# Nanobody substitutions at the surface of a nuclease

The target is a nuclease, or possibly one domain of it.

Target sequence: MVKVAGIDLAGKEKNPTGICILGDKIELFTLYKNDDIIECISDASPQLVAIDAPLMEGEIRVRDVDMELKKYGAMPPTMKSMRELCLRGIDIVKKIPFPVIEVFPTASAKIMGFYEKDYKKMANLLGIKPKNEHEMDAYIAALTGRLYLKGKAIEIGKKEKVVIPLKSARIY

The site takes in the end of a helix, the loop and strand that follow it, and several neighboring loops. The binder is a 116-residue nanobody whose starting version has no reliable modelled placement on the target.

Starting binder: EVQLVESGGGLVQAGGSLRLSCAASGSISSIKAMGWYRQAPGKQRVVVASIIDDGSTIYSNSVKGRFTISRDNAKNTVYLQMNSLKPEDTAVYYCWLWRFVSGNYWGQGTQVTVSS

The two are predicted to dock like this:
Amino acid sequence: MVKVAGIDLAGKEKNPTGICILGDKIELFTLYKNDDIIECISDASPQLVAIDAPLMEGEIRVRDVDMELKKYGAMPPTMKSMRELCLRGIDIVKKIPFPVIEVFPTASAKIMGFYEKDYKKMANLLGIKPKNEHEMDAYIAALTGRLYLKGKAIEIGKKEKVVIPLKSARIY
Amino acid sequence: EVQLVESGGGLVQAGGSLRLSCAASGSISSIKAMGWYRQAPGKQRVVVASIIDDGSTIYSNSVKGRFTISRDNAKNTVYLQMNSLKPEDTAVYYCWLWRFVSGNYWGQGTQVTVSS
Repeated sequence: MVKVAGIDLAGKEKNPTGICILGDKIELFTLYKNDDIIECISDASPQLVAIDAPLMEGEIRVRDVDMELKKYGAMPPTMKSMRELCLRGIDIVKKIPFPVIEVFPTASAKIMGFYEKDYKKMANLLGIKPKNEHEMDAYIAALTGRLYLKGKAIEIGKKEKVVIPLKSARIY
Repeated sequence: EVQLVESGGGLVQAGGSLRLSCAASGSISSIKAMGWYRQAPGKQRVVVASIIDDGSTIYSNSVKGRFTISRDNAKNTVYLQMNSLKPEDTAVYYCWLWRFVSGNYWGQGTQVTVSS
């Protein structure tokens, strides 16, 4: 089975980051330091990394794709907390020697039809045991990456691309 | 928009060497990473070696000490020197590159066959 890594990145190392290694089995981690995150991904050697963080070159700005994600609850990258997340995400992905896509787990869950505000309800429905919402979102990121590799997800946006599931990938 | 052309594959006896090349052309600004993946028959595609724009490299454990990745920025070409080849190195080798933010690109693959 193809191995995919999902990352629900926190803006600061003090806050928990969710990691999912999705292959023949599902592995969930809560990590903090950039070096630990990069090491975890490198040790897994995934075919694809799906990250929940806005990625862009140059000045932090509102991207064309951010307007499309707004209907799913995305916050603009120019908000202070999102700016920190963006800068951190760029630093991490520049050190990851694997293919990378940007994802938005909330949009993925809504499109696939299992979104719940309470992550524990989603976890029960999907049959997984995340320790926290960040591991839940990392799993959804990894699922989105798996769909992408199977041709069941699409890139949206012009310059910067975000991957979302096709409606045909709806399971609920 | 980005084309990757691999060369250098072929048939070689165990213990021998091959050098793979992959030239990138087209819309090749902002290349962040280049590398080599391989897929043996009935197996998943896995990383062999990668090199990022600061020159840092990684190797899978199965090839450390035997394979060397290098990059010629002037030619937008990545190389994989494969020494001490073993039958288990038999696979299709795919060149890969990542243009930061805009996409991941894959070559068509080149067959490497290592006979006993």

Residues are numbered sequentially along each chain, not by an antibody scheme. All structures and binding changes here come from computation, and none is measured.

## 1. p.Phe100Arg

With p.Phe100Arg, the binder is predicted to hold the target less firmly than the starting design does. A CDR3 aromatic ring becomes a long, positive side chain. Neither version settles into a dependable pose, so contacts cannot explain the drop. The substitution is discarded.

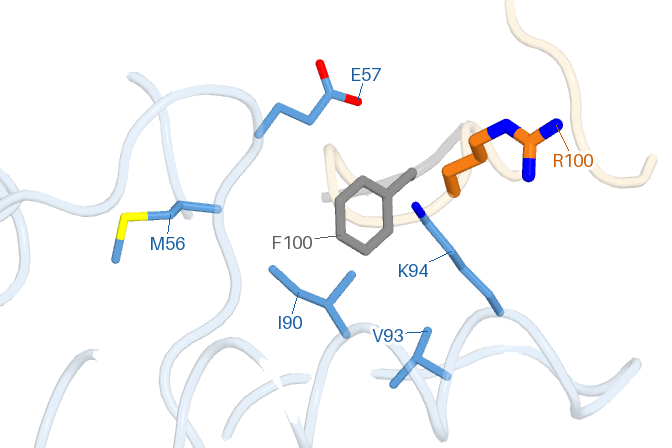
Binder p.Phe100Arg is shown with target Met56, Glu57, Ile90, Val93 and Lys94, with the old side chain gray, the new one orange and target residues blue. Throughout, dashed lines are the polar contacts of just the one model drawn; the discussion ignores those that don't recur across predictions.

## 2. p.Asn104Met

The p.Asn104Met variant shows essentially unchanged predicted binding. A polar CDR3 amide becomes a flexible hydrophobic group, but the placement stays uncertain, so little is learned about this position. The starting design remains the best design so far.

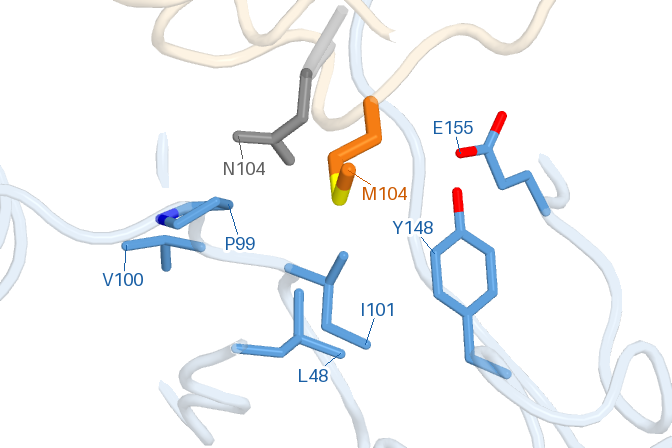
Binder p.Asn104Met is shown with target Pro99, Val100, Ile101 and Tyr148.

## 3. p.Trp98Arg/p.Phe100Leu

Once p.Trp98Arg/p.Phe100Leu is made, the binder is expected to grip the target far more tightly. A well-defined pose appears. In CDR3, Arg98 hydrogen-bonds to the backbone of target Val93, Ile96 and Phe98 and lies against target Pro99 and Val100. Binder Leu100 rests on target Glu57, Ile90 and Lys94.

Arginine's guanidinium group suits the carbonyls typically exposed where a helix ends, while leucine can cover nonpolar side-chain surface. This mutant cannot divide the credit between them. Both are carried forward in the new best design so far.

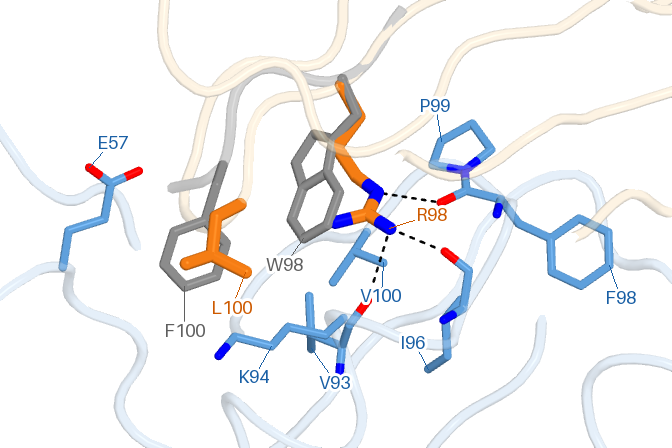
Binder p.Trp98Arg/p.Phe100Leu is shown with target Glu57, Val93, Lys94, Ile96, Phe98, Pro99 and Val100.

## 4. p.Arg98Tyr/p.Asn104Leu

Built from the best design so far, p.Arg98Tyr/p.Asn104Leu is by far the weaker predicted binder. The model can no longer place it reliably. Gone are Arg98's backbone hydrogen bonds and those binder Asn104 makes beside target Pro99, to the backbone of target Val100. Tyrosine has only a hydroxyl to offer, and leucine has no polar group. Either loss could matter, and neither substitution is kept.

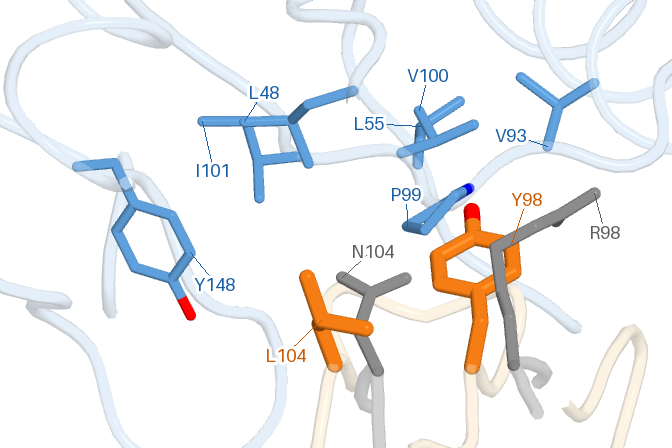
Binder p.Arg98Tyr/p.Asn104Leu is shown with target Leu55, Val93, Pro99, Val100 and Ile101.

## 5. p.Ile58Phe/p.Arg98Tyr

In the p.Ile58Phe/p.Arg98Tyr variant, the computed association is weaker than in the best design so far. In CDR2, Phe58 retains isoleucine's contact with target Pro97 and Phe98 but not Ser42. Tyr98 touches target Val93 and Val100 without arginine's hydrogen bonds.

Binder Gln44 gains a hydrogen bond to the backbone of target Met1, while binder Leu100 leaves target Lys94 and binder Val101 leaves target Leu55. A loosened CDR3 is a plausible cause, though the substitutions are not separated here. The pair is dropped.

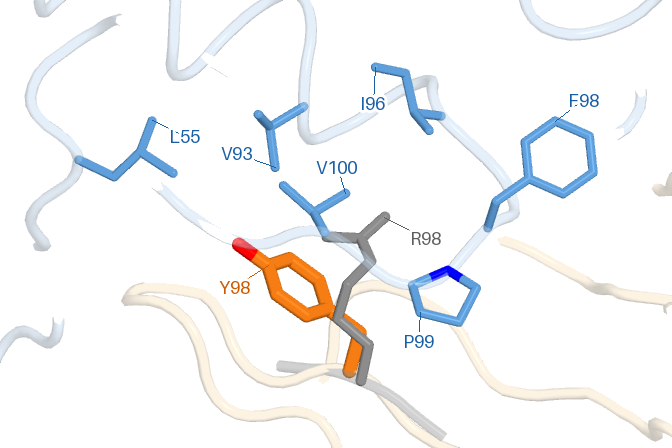
The p.Arg98Tyr substitution is shown with target Val93, Ile96, Phe98, Pro99 and Val100.

## 6. p.Ser50Val

For modelled binding, p.Ser50Val is very harmful. Ser50 in CDR2 sits against target Pro97 and hydrogen-bonds to its backbone, whereas valine only grazes it. The binder shifts, gaining contacts through Lys32 and Val47 but separating Tyr37, Gln44 and Ile52 from target Gln47, Met1 and Lys95, respectively. A branched side chain without a hydroxyl probably fits this close approach poorly. Serine stays.

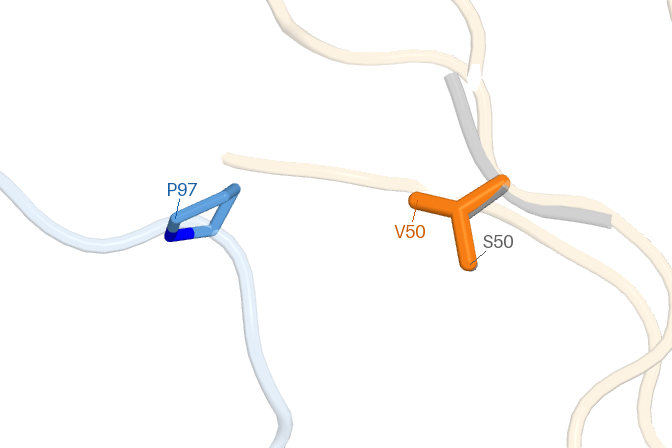
Binder p.Ser50Val is shown with target Pro97, with the old binder laid onto the new pose.

## 7. p.Leu100Arg/p.Val101Asp

With p.Leu100Arg/p.Val101Asp, the binder has a weaker predicted hold on the target. Arg100 keeps contact with target Glu57 but loses Ile90 and Lys94. Asp101 gives up valine's contacts with target Leu55 and Met56 and puts a negative charge near Glu57. Lost hydrophobic packing and charge repulsion could both contribute. Neither CDR3 substitution is retained.

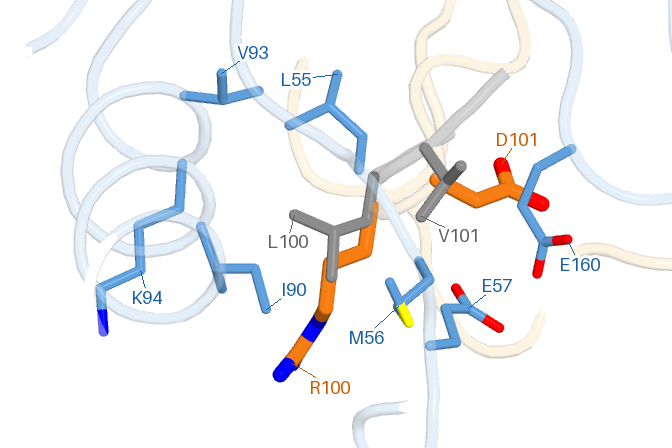
Binder p.Leu100Arg/p.Val101Asp is shown with target Leu55, Met56, Glu57, Ile90 and Lys94.

## 8. p.Ile52Leu/p.Leu100Met

The p.Ile52Leu/p.Leu100Met variant shows about the same computed binding as the best design so far. In CDR2, Leu52 meets target Lys95 and Pro97 as isoleucine does. Met100 keeps target Glu57 and Lys94 but not Ile90, and binder Val101 slips off Glu57. Similar-sized hydrophobic residues appear tolerated, but the pair is not adopted.

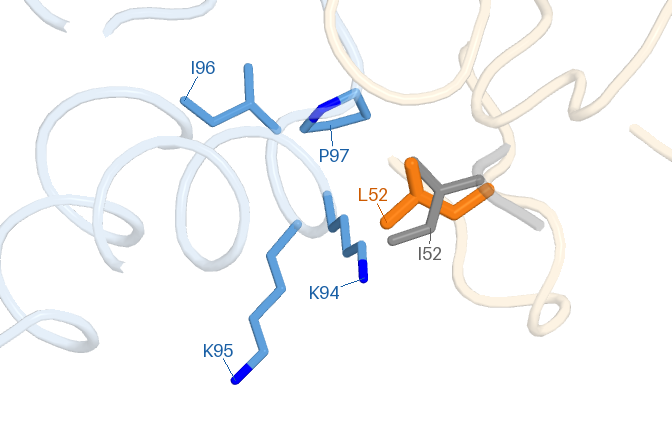
The p.Ile52Leu substitution is shown with target Lys94, Lys95, Ile96 and Pro97.

## 9. p.Lys32Asn

Once p.Lys32Asn is made, the binder is expected to grip about as tightly as before. In CDR1, lysine leans on target Lys94, while asparagine hydrogen-bonds to that residue's backbone. One interaction seems to replace another of similar value, and Lys32 stays.

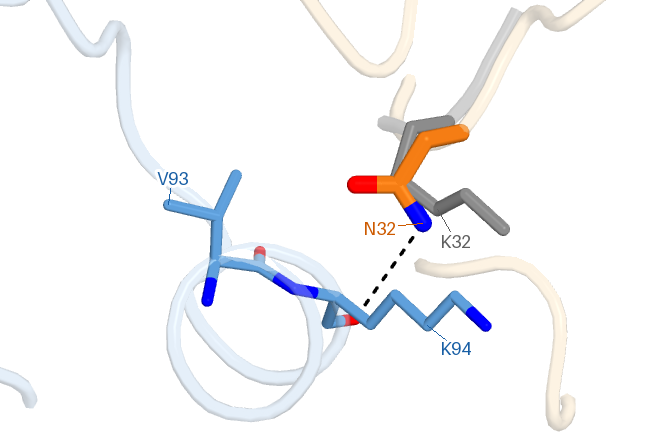
Binder p.Lys32Asn is shown with target Val93 and Lys94.

## 10. p.Ser30Lys/p.Ser102Asp

Compared with the best design so far, p.Ser30Lys/p.Ser102Asp is predicted to be neither stronger nor weaker. Ser30 in CDR1 just brushes target Glu57, and Ser102 in CDR3 touches target Lys161. Neither replacement makes a lasting contact, despite these oppositely charged neighbors. Both positions probably lie at the rim, where water competes for charges. The serines remain.

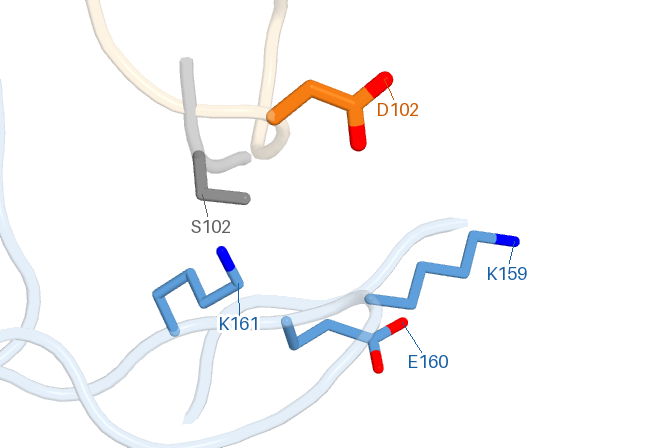
The p.Ser102Asp substitution is shown with target Lys159, Glu160 and Lys161.

## 11. p.Ser50Asn

In the p.Ser50Asn variant, the modelled association is much weaker. Yet asparagine preserves both the packing and the backbone hydrogen bond with target Pro97. Elsewhere, the backbone of binder Arg45 bonds to target Gln47, and binder Gln44 loses target Met1. These contacts do not explain so large a drop. Since valine and asparagine both exceed serine in size, limited room is a reasonable inference. Ser50 is kept.

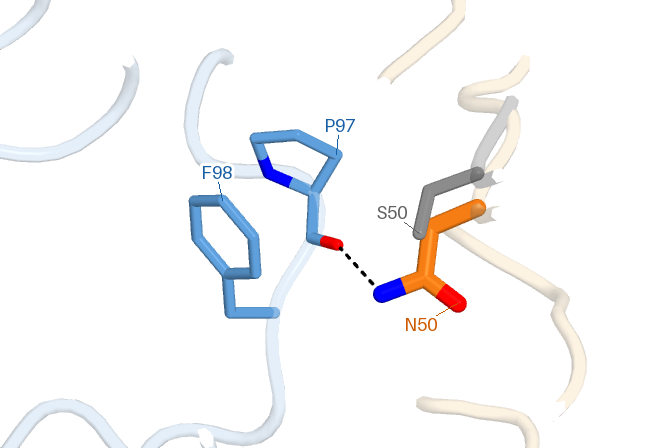
Binder p.Ser50Asn is shown with target Pro97 and Phe98.

## 12. p.Arg98Ile

The p.Arg98Ile substitution is highly detrimental to predicted binding. Isoleucine still touches target Pro99 and Val100, but its side chain cannot hydrogen-bond. The pose moves: binder Lys32 and Val47 find new contacts, while Ser50 loses its bond to target Pro97, and Tyr37 and Gln44 lose target Gln47 and Met1. Together with the tyrosine mutants, this single change suggests that Arg98 anchors the binder through its hydrogen bonds. Arginine stays.

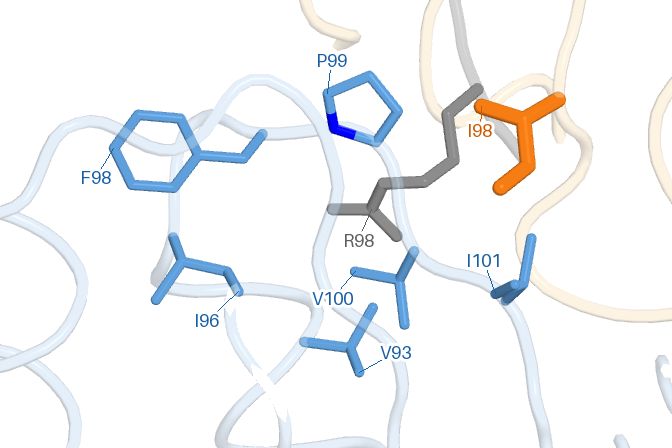
Binder p.Arg98Ile is shown with target Val93, Ile96, Phe98, Pro99 and Val100.

## 13. p.Ile52Leu

With p.Ile52Leu alone, the binder is computed to hold the target about as firmly as before. Both isomers lie against target Lys95 and Pro97, so the branching pattern seems unimportant, in agreement with mutant 8. Ile52 is retained.

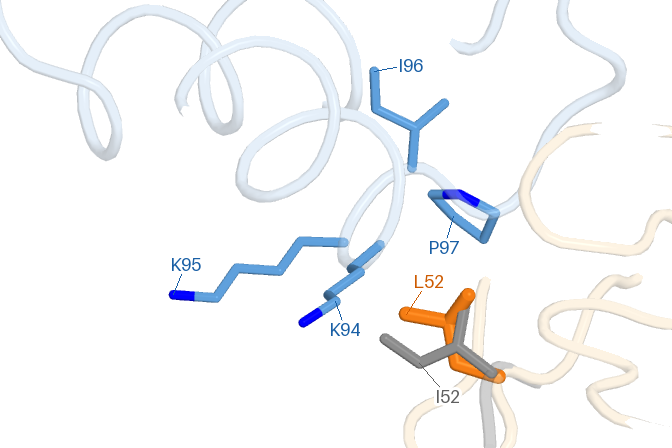
Binder p.Ile52Leu is shown with target Lys94, Lys95, Ile96 and Pro97.

## 14. p.Ile58Phe

The p.Ile58Phe variant shows better predicted binding. Phenylalanine meets the same target residues as isoleucine: Ser42, Pro97 and Phe98. Its broad ring may cover the proline and aromatic surface more fully. Binder Gln44 also gains the hydrogen bond to the target Met1 backbone seen in mutant 5, whose decline now points to p.Arg98Tyr. Phe58 joins the best design so far.

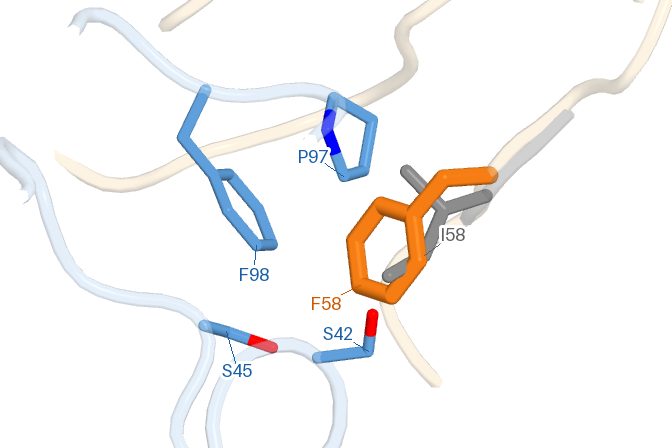
Binder p.Ile58Phe is shown with target Ser42, Ser45, Pro97 and Phe98.

## 15. p.Ser30Asp/p.Ile52Tyr

Once p.Ser30Asp/p.Ile52Tyr is made, the binder is expected to grip far more loosely than the best design so far. Asp30 brings a like charge near target Glu57, which serine scarcely reaches. Tyr52 keeps target Pro97 but loses Lys95.

The binder's framework suffers too: Tyr37 and Gln44 lose hydrogen bonds to the backbone of target Pro46 and Met1, and Val47 leaves target Phe98. New contacts, including a salt bridge from binder Arg99 to target Glu57, do not compensate. Repulsion, tyrosine's bulk or both may be responsible. The pair is discarded.

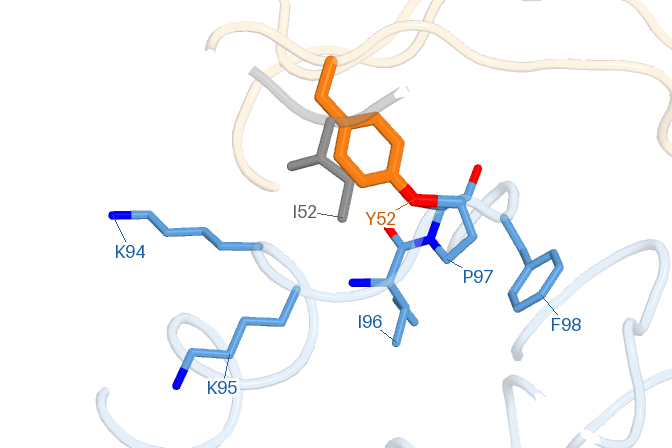
The p.Ile52Tyr substitution is shown with target Lys94, Lys95, Ile96, Pro97 and Phe98.

## The best design and what the target favors

Mutant 14 is the best overall, carrying p.Ile58Phe/p.Trp98Arg/p.Phe100Leu. Its interface is confidently modelled, and its predicted binding is far better than the starting design's.

Final binder: EVQLVESGGGLVQAGGSLRLSCAASGSISSIKAMGWYRQAPGKQRVVVASIIDDGSTFYSNSVKGRFTISRDNAKNTVYLQMNSLKPEDTAVYYCWLRRLVSGNYWGQGTQVTVSS

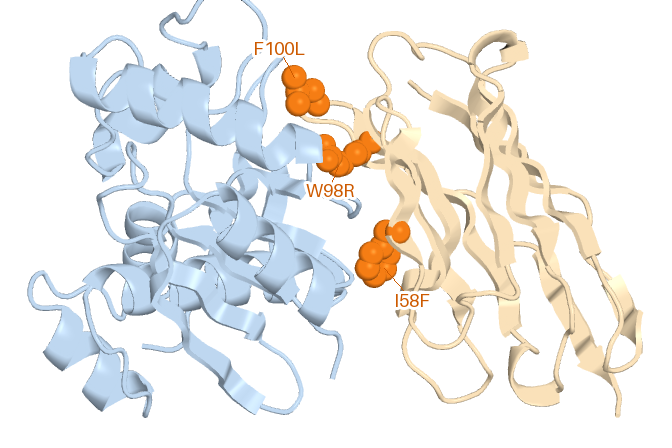
The whole final complex is shown with the target pale blue, the binder pale orange and side chains that differ from the start as orange spheres.

The predictions favor a binder that pairs with the exposed backbone from target Val93 to Val100 while covering its nonpolar surface. On the binder, that means arginine at 98, a small serine at 50 against target Pro97, and an aromatic ring at 58 over target Pro97 and Phe98. Medium-sized hydrophobic residues suit binder positions 52, 100 and 101. Asn104 adds backbone hydrogen bonding, though it is never varied alone in this pose. Binder Tyr37, Gln44, Val47, Trp96 and Trp106 extend the interface, but alternatives are untested.

The predictions argue against tyrosine or isoleucine at binder position 98 and against enlarging position 50. Less certainly, because the evidence comes from paired substitutions, they disfavor tyrosine at 52, charged residues at 100 and 101, and acidic side chains near target Glu57.